Side-chain replacements in a nanobody against a Morganellaceae DUF4123 protein

The target is a DUF4123 domain-containing protein from Morganellaceae, possibly a single domain of it: MNISINWQQWLTTPDKPPVFFMLNSLAEPNPIGRFYKNDWVEQAFPLYSGTPMDHLLAQSPWLVQPRSGYLSVIGHLLDSKTLSDNSWGWAYRSEDLWTQQLNHWRSRQQVILQEKQVLLRSMDPRILSQLLPAMIISDWSAFLTPVSELMIDTSDPQIYSRPENCGQGGNERLFVLDSHLSYAWHHSDYALKGKAFVISSHLWENHGELAEKLNESEGRLVERIINWLKARLENGDNISNLTSEDYLQTFNEQYPTTESHDG

The starting nanobody, numbered sequentially along the chain: QVQLVESGGGLVQPGGSLRLSCVASGFTVSDYVMNWFRQAPGKEREFVAGVISFLNDIYYADSVKGRFTVSRDDAKNTVYLQMNSLKPEDTGVYYCKRAPLGFLPDLWGQGTQVTVSS

This is the structural model for those sequences.
């Protein structure tokens, strides 16, 4: 029997390490303003401040330690879905000092993906939730170093616990999203939808009449592009560099007679 | 010598206006999160309005939205609360606060009295 646990129950569980929130400043309503508005903040810091991402400070995730007296009220707010944007953030428990956690998270905003240094928006639970099931012990040790337990809620709350044999972290290198994590990401519905939206938007901007025709014919353009990306992945292709022009080329191959006659 | 000093309170009739000032000493307002709170007698202190100064991200309590405006004058190191269309329920002591950021805890001003009555 699985017993569902909600935010209020998880946040108020006795004899557990202190709670910290990873908040997404781009969520609407903005959770950071909500925490300050309710006077819930014990400590808070925007992670991009004082890093190479300082110019993106308006988009920064925030590490927030809530005042412990408000955990029940915070839980009720989260359970009520008042933070209706499901990208608002997530929470975790840690015994680490604030400065250790702050330094750790600041070092984990950029990661290595397929040999490129990229910005990982791990404060977005829609991204982190795709990676968590595929994490192995060394990933936890290196990326989730301060985390003893994590609660994340995209559609249903889920709890992840630090593995028992997880060694102590301590890594001066950028975190590497190795093949098992990059595979989990690229095959996720969330990543595929995001890529398809970018390609679709580019088609609308640069080939609007064709985009209109494709969108009207046999389904929504975005869904057609999603299916195309899935097919490319099944062929073993790297979809990271695919563009709207690549889609147009395979469209001509798939429907050469129709495209030729319509122009 | 880090402090916040509020001024501009007073007695005003319903429908009237007041502008509160919060002058900061010992730190630069534009680097921090600045909030206004108020407290009526016998009630808990409640949030009114605030700004994450370095992002210019301003937010209000529902009860004052559309009537009150937060602004800053960085040259004077001052945060303002412009209060329009005042109601008797706006009566209370108004406090300026530097909200927690990094290791810095709350810093409260001493407050300024606002009384709205006919």
């Amino acid at each position: 029997m699985n017993i569902s646990i909600n935010w209020q129950q998880w946040l108020t569980t006795p004899d557990k390490p202190p709670v910290f929130f990873m908040l997404n400043s781009l969520a609407e309503p903005n959770p950071i303003g909500r925490f300050y508005k309710n006077d819930w903040v014990e400590q808070a810091f925007p992670l991009y401040s004082g890093t190479p991402m300082d110019h993106l400070l308006a988009q920064s995730p925030w590490l927030v330690q809530p005042r412990s007296g408000y955990l029940s009220v915070i839980g009720h707010l989260l359970d009520s879905k008042t933070l209706s944007d499901n990208s608002w953030g997530w929470a975790y428990r840690s015994e680490d000092l604030w400065t250790q956690q702050l330094n750790h998270w600041r070092s984990r905003q950029q990661v290595i993906l397929q040999e490129k240094q990229v910005l990982l928006r791990s404060m977005d639970p829609r991204i982190l939730s795709q990676l968590l099931p595929a994490m192995i012990i060394s990933d936890w040790s290196a990326f989730l170093t301060p985390v003893s337990e994590l609660m994340i809620d995209t559609s249903d709350p889920q709890i992840y616990s630090r593995p028992e044999n997880c060694g102590q972290g301590g890594n001066e290198r950028l975190f590497v999203l190795d093949s098992h994590l990059s595979y989990a990401w690229h095959h996720s519905d969330y990543a595929l939808k995001g890529k398809a939206f970018v390609i679709s938007s580019h088609l609308w901007e640069n080939h609007g009449e064709l985009a209109e025709k494709l969108n009207e014919s046999e389904g929504r353009l975005v869904e057609r592009i999603i299916n195309w990306l899935k097919a490319r992945l099944e062929n073993g292709d790297n979809i990271s560099n695919l563009t709207s022009e690549d889609y147009l080329q395979t469209f001509n191959e798939q429907y050469p007679t129709t495209e030729s006659h319509d122009g | 010598q880090v402090q916040l000093v509020e001024s501009g309170g007073g007695l005003v009739q319903p429908g009237g206006s007041l502008r509160l000032s919060c002058v900061a000493s010992g730190f630069t307002v534009s680097d921090y999160v600045m909030n206004w709170f108020r407290q009526a007698p016998g009630k808990e202190r409640e949030f009114v309005a605030g700004v994450i100064s370095f992002l210019n991200d301003i937010y209000y309590a529902d009860s004052v939205k559309g009537r009150f405006t937060v602004s800053r004058d960085d040259a004077k190191n001052t945060v303002y609360l412009q209060m329009n269309s005042l109601k008797p329920e706006d009566t209370g002591v108004y406090y300026c606060k530097r909200a927690p950021l990094g290791f810095l805890p709350d810093l409260w001003g001493q407050g300024t009295q606002v009384t709205v009555s006919s």

All structures and binding outcomes here come from computation, not experiment.

The first variant, Leu55Phe in CDR2, is predicted to bind worse than the starting design, which remains the template (the best design so far). The leucine rests against target Leu57 and Ala58. Phenylalanine keeps Ala58, leaves Leu57 and reaches Ser25, Ile32 and Trp62. Touching more of the target brings no benefit, perhaps because a flat ring fits here less comfortably than a branched aliphatic chain.

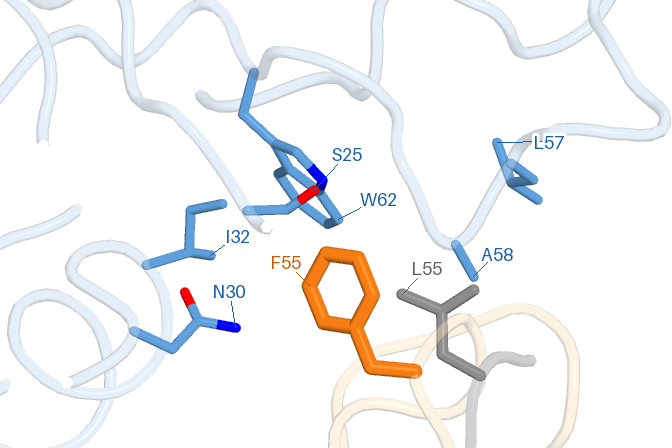
Leu55Phe, with the old side chain in gray, the new one in orange and target residues, including Ile32, Leu57, Ala58 and Trp62, in blue. Dashes in these pictures mark polar contacts in a single prediction; the text goes by what most predictions agree on, which may be fewer bonds.

With Leu101Trp in CDR3, predicted affinity falls sharply. The leucine lies against target Trp62, whereas the tryptophan variant cannot be placed reliably on the target. A plausible reading is that the indole is too large for the space.

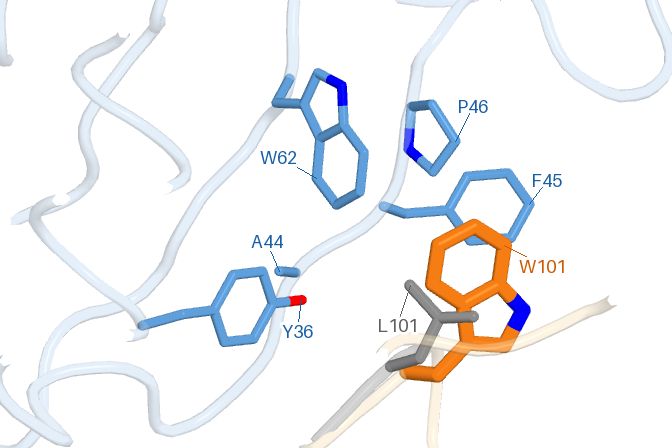
Leu101Trp near target Tyr36, Ala44, Phe45, Pro46 and Trp62.

Asp57Tyr in CDR2 is predicted to bind better and becomes the template. The aspartate's hydrogen bond to target Asn30 gives way to a ring lying over Asn30 and Gly33. Glycine leaves a helix surface open, and covering it may be worth more than the polar bond. Nearby, binder Ile52 gains target Tyr36, while binder Leu55 loses target Leu57.

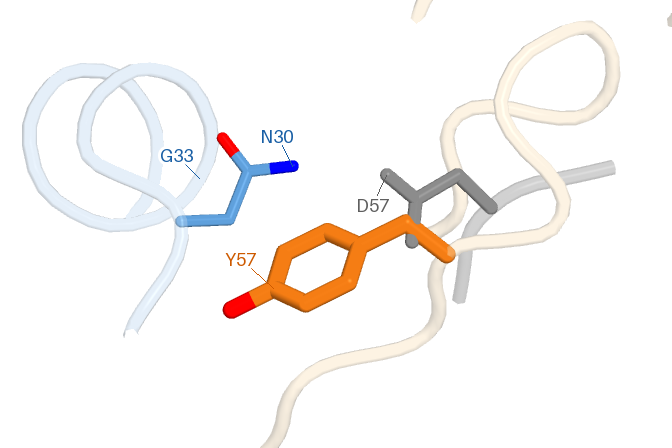
Asp57Tyr beside target Asn30 and Gly33.

Combining Tyr59Asp in CDR2 with Gly102Ser in CDR3 raises predicted affinity, and both are carried forward. At binder position 59, ring contact with target Tyr36 and Lys37 is exchanged for a salt bridge to Lys37. Ser102 keeps the glycine's main-chain hydrogen bond to target Ala44 and adds contact with Phe45, while binder Phe103 picks up target Leu102. Either replacement could help, and this variant alone cannot separate them.

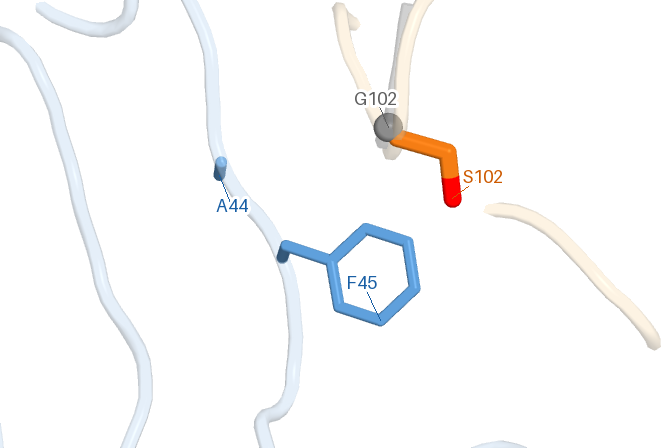
Gly102Ser beside target Ala44 and Phe45.

Ile52Pro in CDR2 is predicted to bind worse than this new template. The isoleucine touches target Tyr36, but proline makes no lasting contact. Despite some gains in CDR3, binder Leu55 loses target Ala58, Phe103 loses target Leu102, and the backbone hydrogen bond between binder Tyr60 and target Lys37 disappears. Proline's short, constrained ring probably both removes packing and disturbs the loop.

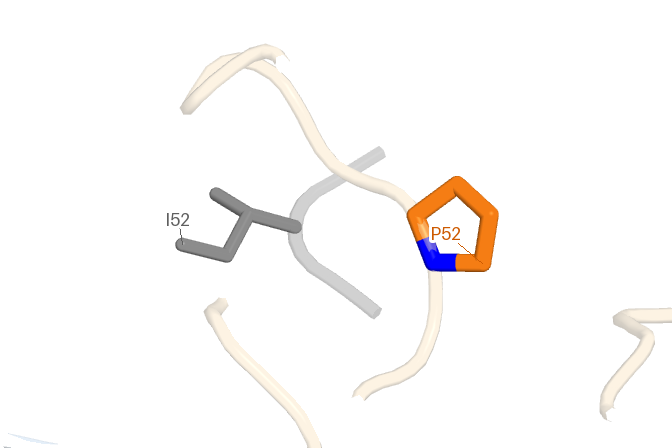
Ile52Pro, with the old binder laid onto the new pose and no target residue close enough to draw.

Predicted affinity also falls for Asp59Glu together with Phe103Leu. The glutamate preserves the salt bridge and leans on target Lys37, although binder Tyr60 loses its bond to that lysine. In CDR3, Phe103 spans target Phe45, Trp98, Thr99 and Leu102, of which leucine reaches only Trp98. Poorer coverage of this largely hydrophobic patch is a likely cost, but neither replacement is tested alone.

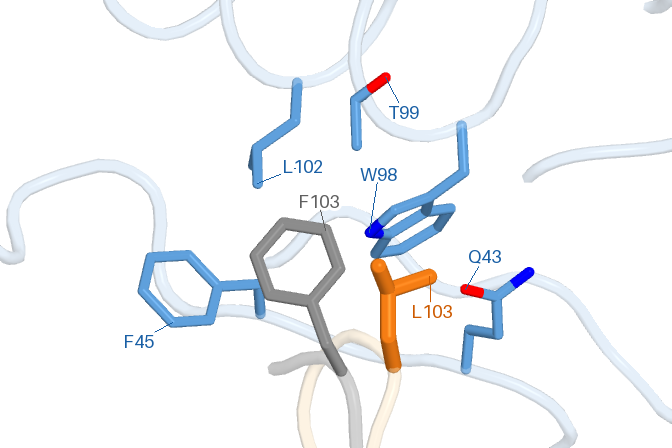
Phe103Leu among target Gln43, Phe45, Trp98, Thr99 and Leu102.

Leu55Pro is predicted to bind much worse. In the current template, the leucine touches target Ser25, Ala58 and Trp62; proline retains just Ala58. New contacts from binder Ile52, Leu101 and Ser102 do not make up for it. Together with the phenylalanine result, this suggests that the site suits leucine's particular reach and shape.

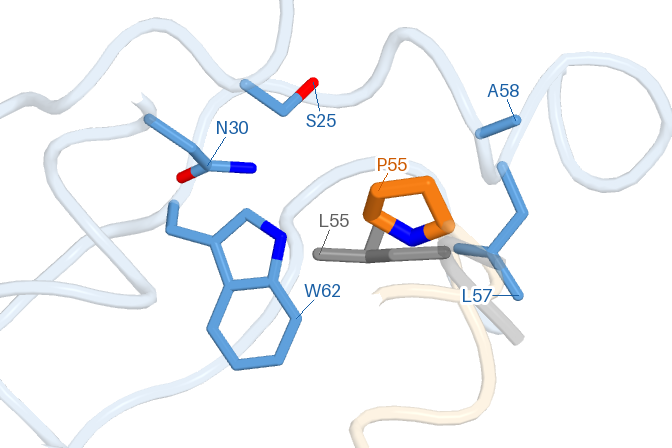
Leu55Pro near target Ser25, Asn30, Leu57, Ala58 and Trp62.

Pro100Leu with Leu101Pro, a swap of CDR3 neighbors, sends predicted affinity steeply down. In the template, Pro100 hydrogen-bonds through its backbone to target Tyr36 and sits against Val41 and Glu42, while Leu101 touches target Ala44 and Trp62. The variant yields no dependable model of the complex. Moving a proline shifts a backbone constraint, so the loop may lose its shape, though either replacement could be responsible.

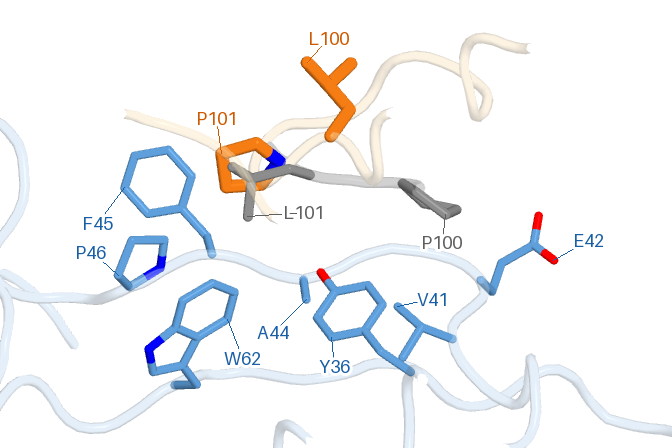
Pro100Leu and Leu101Pro near target Tyr36, Val41, Glu42, Ala44 and Trp62.

The variant carrying Asn35Asp in CDR1 and Pro100Asp is predicted to bind far worse. Binder Asn35 only grazes target Tyr36, whereas Pro100 is closely engaged, and without them the binding geometry is uncertain. An aspartate at position 100 would put negative charge near target Glu42, which could contribute, but the blame cannot be divided.

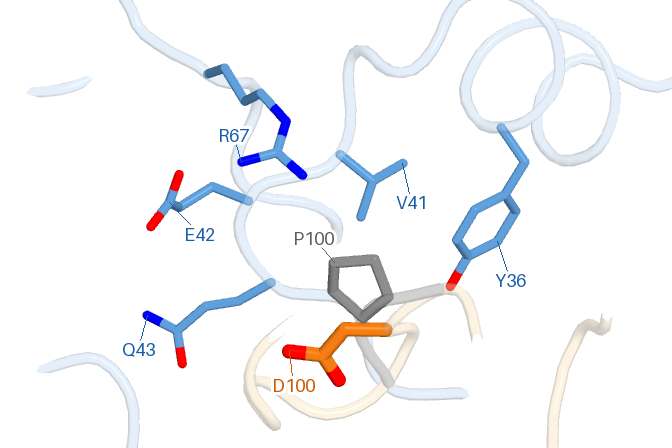
Pro100Asp near target Tyr36, Val41, Glu42 and Arg67, with the variant laid onto the earlier design's pose.

A large fall in predicted affinity follows Pro100Trp plus Asp106Gly, both in CDR3. This puts a bulky ring in the proline's place and removes the salt bridge from binder Asp106 to target Arg67. No trustworthy arrangement emerges. Every variant lacking Pro100 fares badly, which suggests that it matters, although each also carries another replacement.

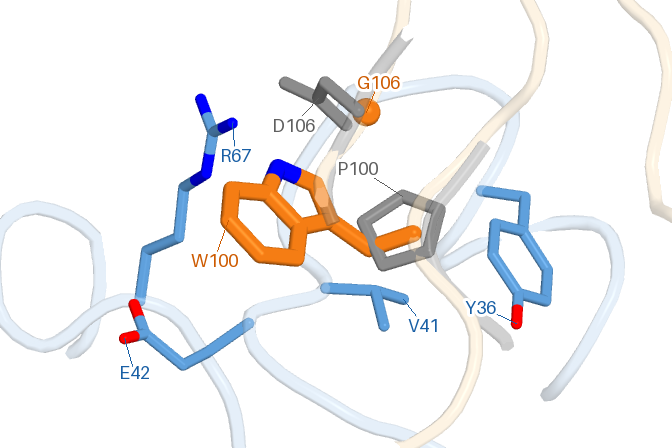
Pro100Trp and Asp106Gly near target Tyr36, Val41, Glu42 and Arg67.

Asn35Asp paired with Ser102Glu is predicted to bind much worse, again without a reliable docked structure. Ser102 sits close against target Ala44 and Phe45, where a long, charged side chain may be hard to accommodate. However, Asn35Asp is shared with an earlier poor variant and could itself be harmful.

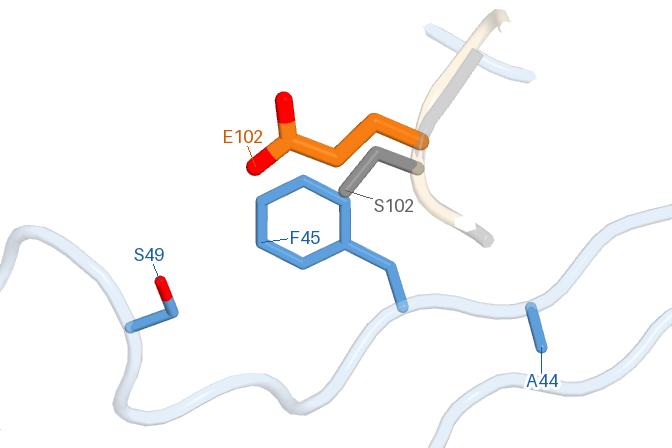
Ser102Glu near target Ala44, Phe45 and Ser49, with the variant laid onto the earlier design's pose.

Asp106Arg on its own lowers predicted affinity. The aspartate pairs with target Arg67 while lying near the like-charged Asp39. Arginine reverses this, pairing with Asp39 and hydrogen-bonding to the backbone of target Val41, but pressing against the positive Arg67. Binder Tyr60 and Phe103 also lose their contacts with target Lys37 and Leu102, respectively. Since binder Lys97 already pairs with Asp39, an acid at position 106 may be the better complement.

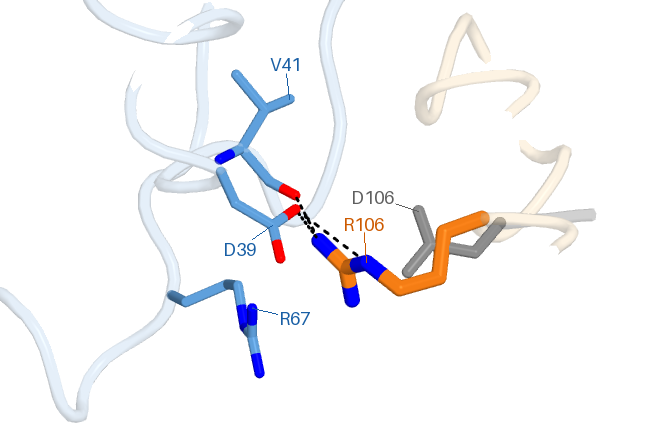
Asp106Arg among target Asp39, Val41 and Arg67.

Predicted affinity rises with Phe54Ile in CDR2, making this variant the template. The phenylalanine touches target Leu57 and Trp62; isoleucine keeps both and adds Pro46. Binder Ile52 meanwhile shifts from target Tyr36 to Trp62. The smaller, branched side chain seems to settle more snugly into this hydrophobic patch.

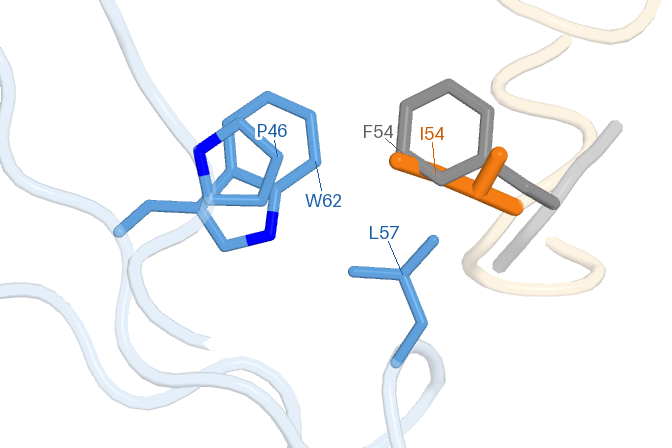
Phe54Ile against target Pro46, Leu57 and Trp62.

Val33Ile in CDR1 is predicted to bind worse. Isoleucine keeps the valine's contact with target Tyr36 and extends to Trp62, but binder Leu101 loses target Ala44, and Phe103 loses target Phe45 and Leu102. The extra carbon may nudge CDR3 out of position.

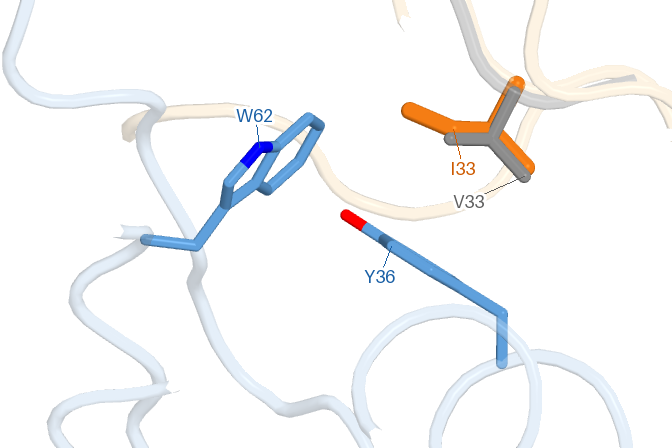
Val33Ile beside target Tyr36 and Trp62.

For Ile52Tyr, predicted affinity falls. The isoleucine's contact with target Trp62 is traded for ring contacts with Gly33 and Tyr36. Binder Leu55 loses target Ser25 and Ala58, and Tyr60 loses its bond to target Lys37. Proline at this position also costs the Ala58 and Lys37 contacts, so isoleucine probably helps to seat the surrounding loop.

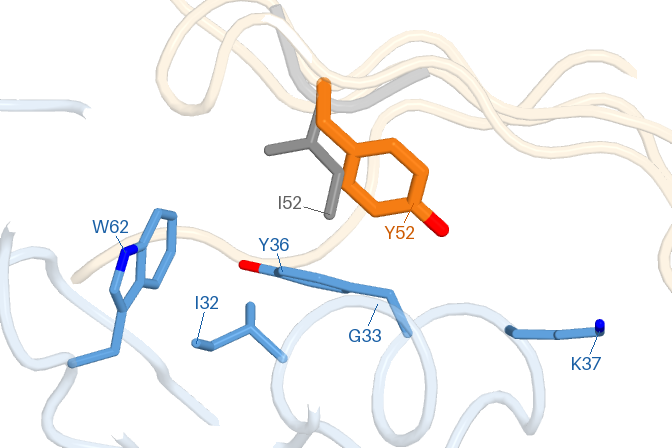
Ile52Tyr near target Ile32, Gly33, Tyr36, Lys37 and Trp62.

Asp59Tyr, which restores the starting residue, leaves predicted affinity about the same, and the template keeps its aspartate. The salt bridge to target Lys37 is replaced by ring contact with Tyr36 and Lys37, and binder Phe37 gains target Asp39. The alternatives appear comparable, which hints that Gly102Ser supplied the earlier joint gain, although position 54 has changed since then.

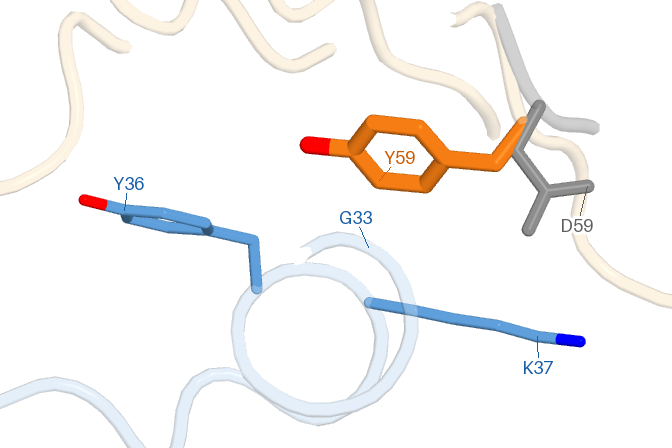
Asp59Tyr near target Gly33, Tyr36 and Lys37.

Val33Ala is predicted to bind worse. Alanine still touches target Tyr36, but binder Leu101 moves from target Ala44 to Phe45, Phe103 loses Phe45, and the Tyr60 bond to target Lys37 goes, despite gains at binder Ile52 and Ser102. As both larger and smaller side chains rearrange the CDR3 contacts, valine may be the size that best supports that loop.

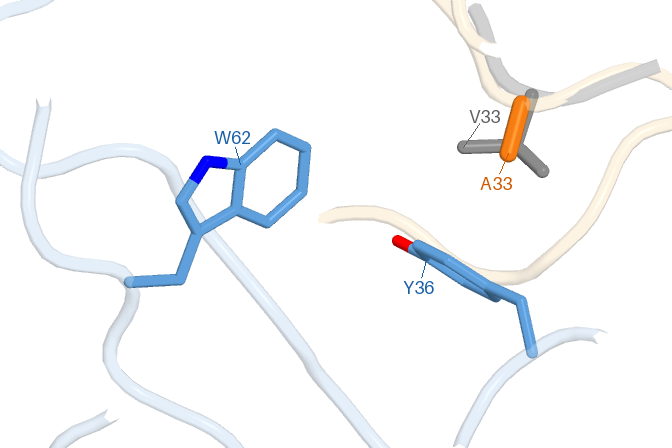
Val33Ala beside target Tyr36 and Trp62.

The best design overall carries Phe54Ile, Asp57Tyr, Tyr59Asp and Gly102Ser. It has a confidently modelled interface and is predicted to bind far better than the starting nanobody.

Its sequence: QVQLVESGGGLVQPGGSLRLSCVASGFTVSDYVMNWFRQAPGKEREFVAGVISILNYIDYADSVKGRFTVSRDDAKNTVYLQMNSLKPEDTGVYYCKRAPLSFLPDLWGQGTQVTVSS

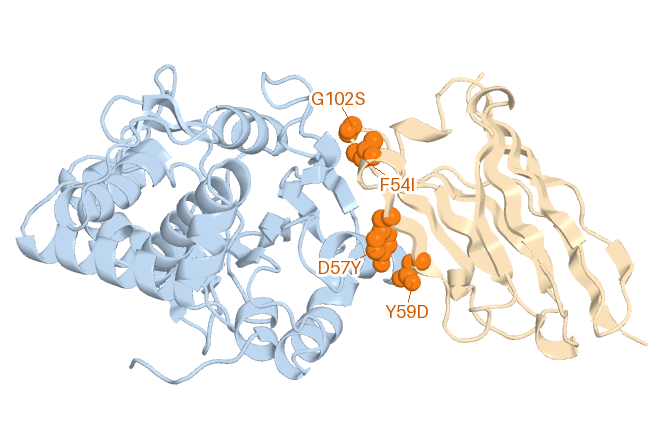
The final complex, with the target in pale blue, the binder in pale orange and side chains that differ from the start as orange spheres.

For this target, the predictions favor branched aliphatic side chains around its Trp62, supplied by binder Ile52, Ile54, Leu55 and Leu101, with Val33 against target Tyr36. Aromatic rings suit binder position 57, over target Asn30 and Gly33, and probably position 103, over target Phe45, Trp98, Thr99 and Leu102. CDR3 does best with Pro100 and a small residue at 102, preferably serine, making backbone hydrogen bonds to target Tyr36 and Ala44, though that evidence comes from paired replacements. The favored charges are binder Asp106 facing target Arg67, alongside the unvaried Lys97 facing target Asp39. Binder position 59 accepts either aspartate or tyrosine beside target Lys37.

The predictions argue against aromatic rings at binder positions 52, 54, 55 and 101, proline at 52 or 55, resizing Val33 and putting arginine at 106. Acids at 35, 100 and 102 are suspect, though never tested alone. A new contact is most promising when it leaves the neighboring loops seated on the target.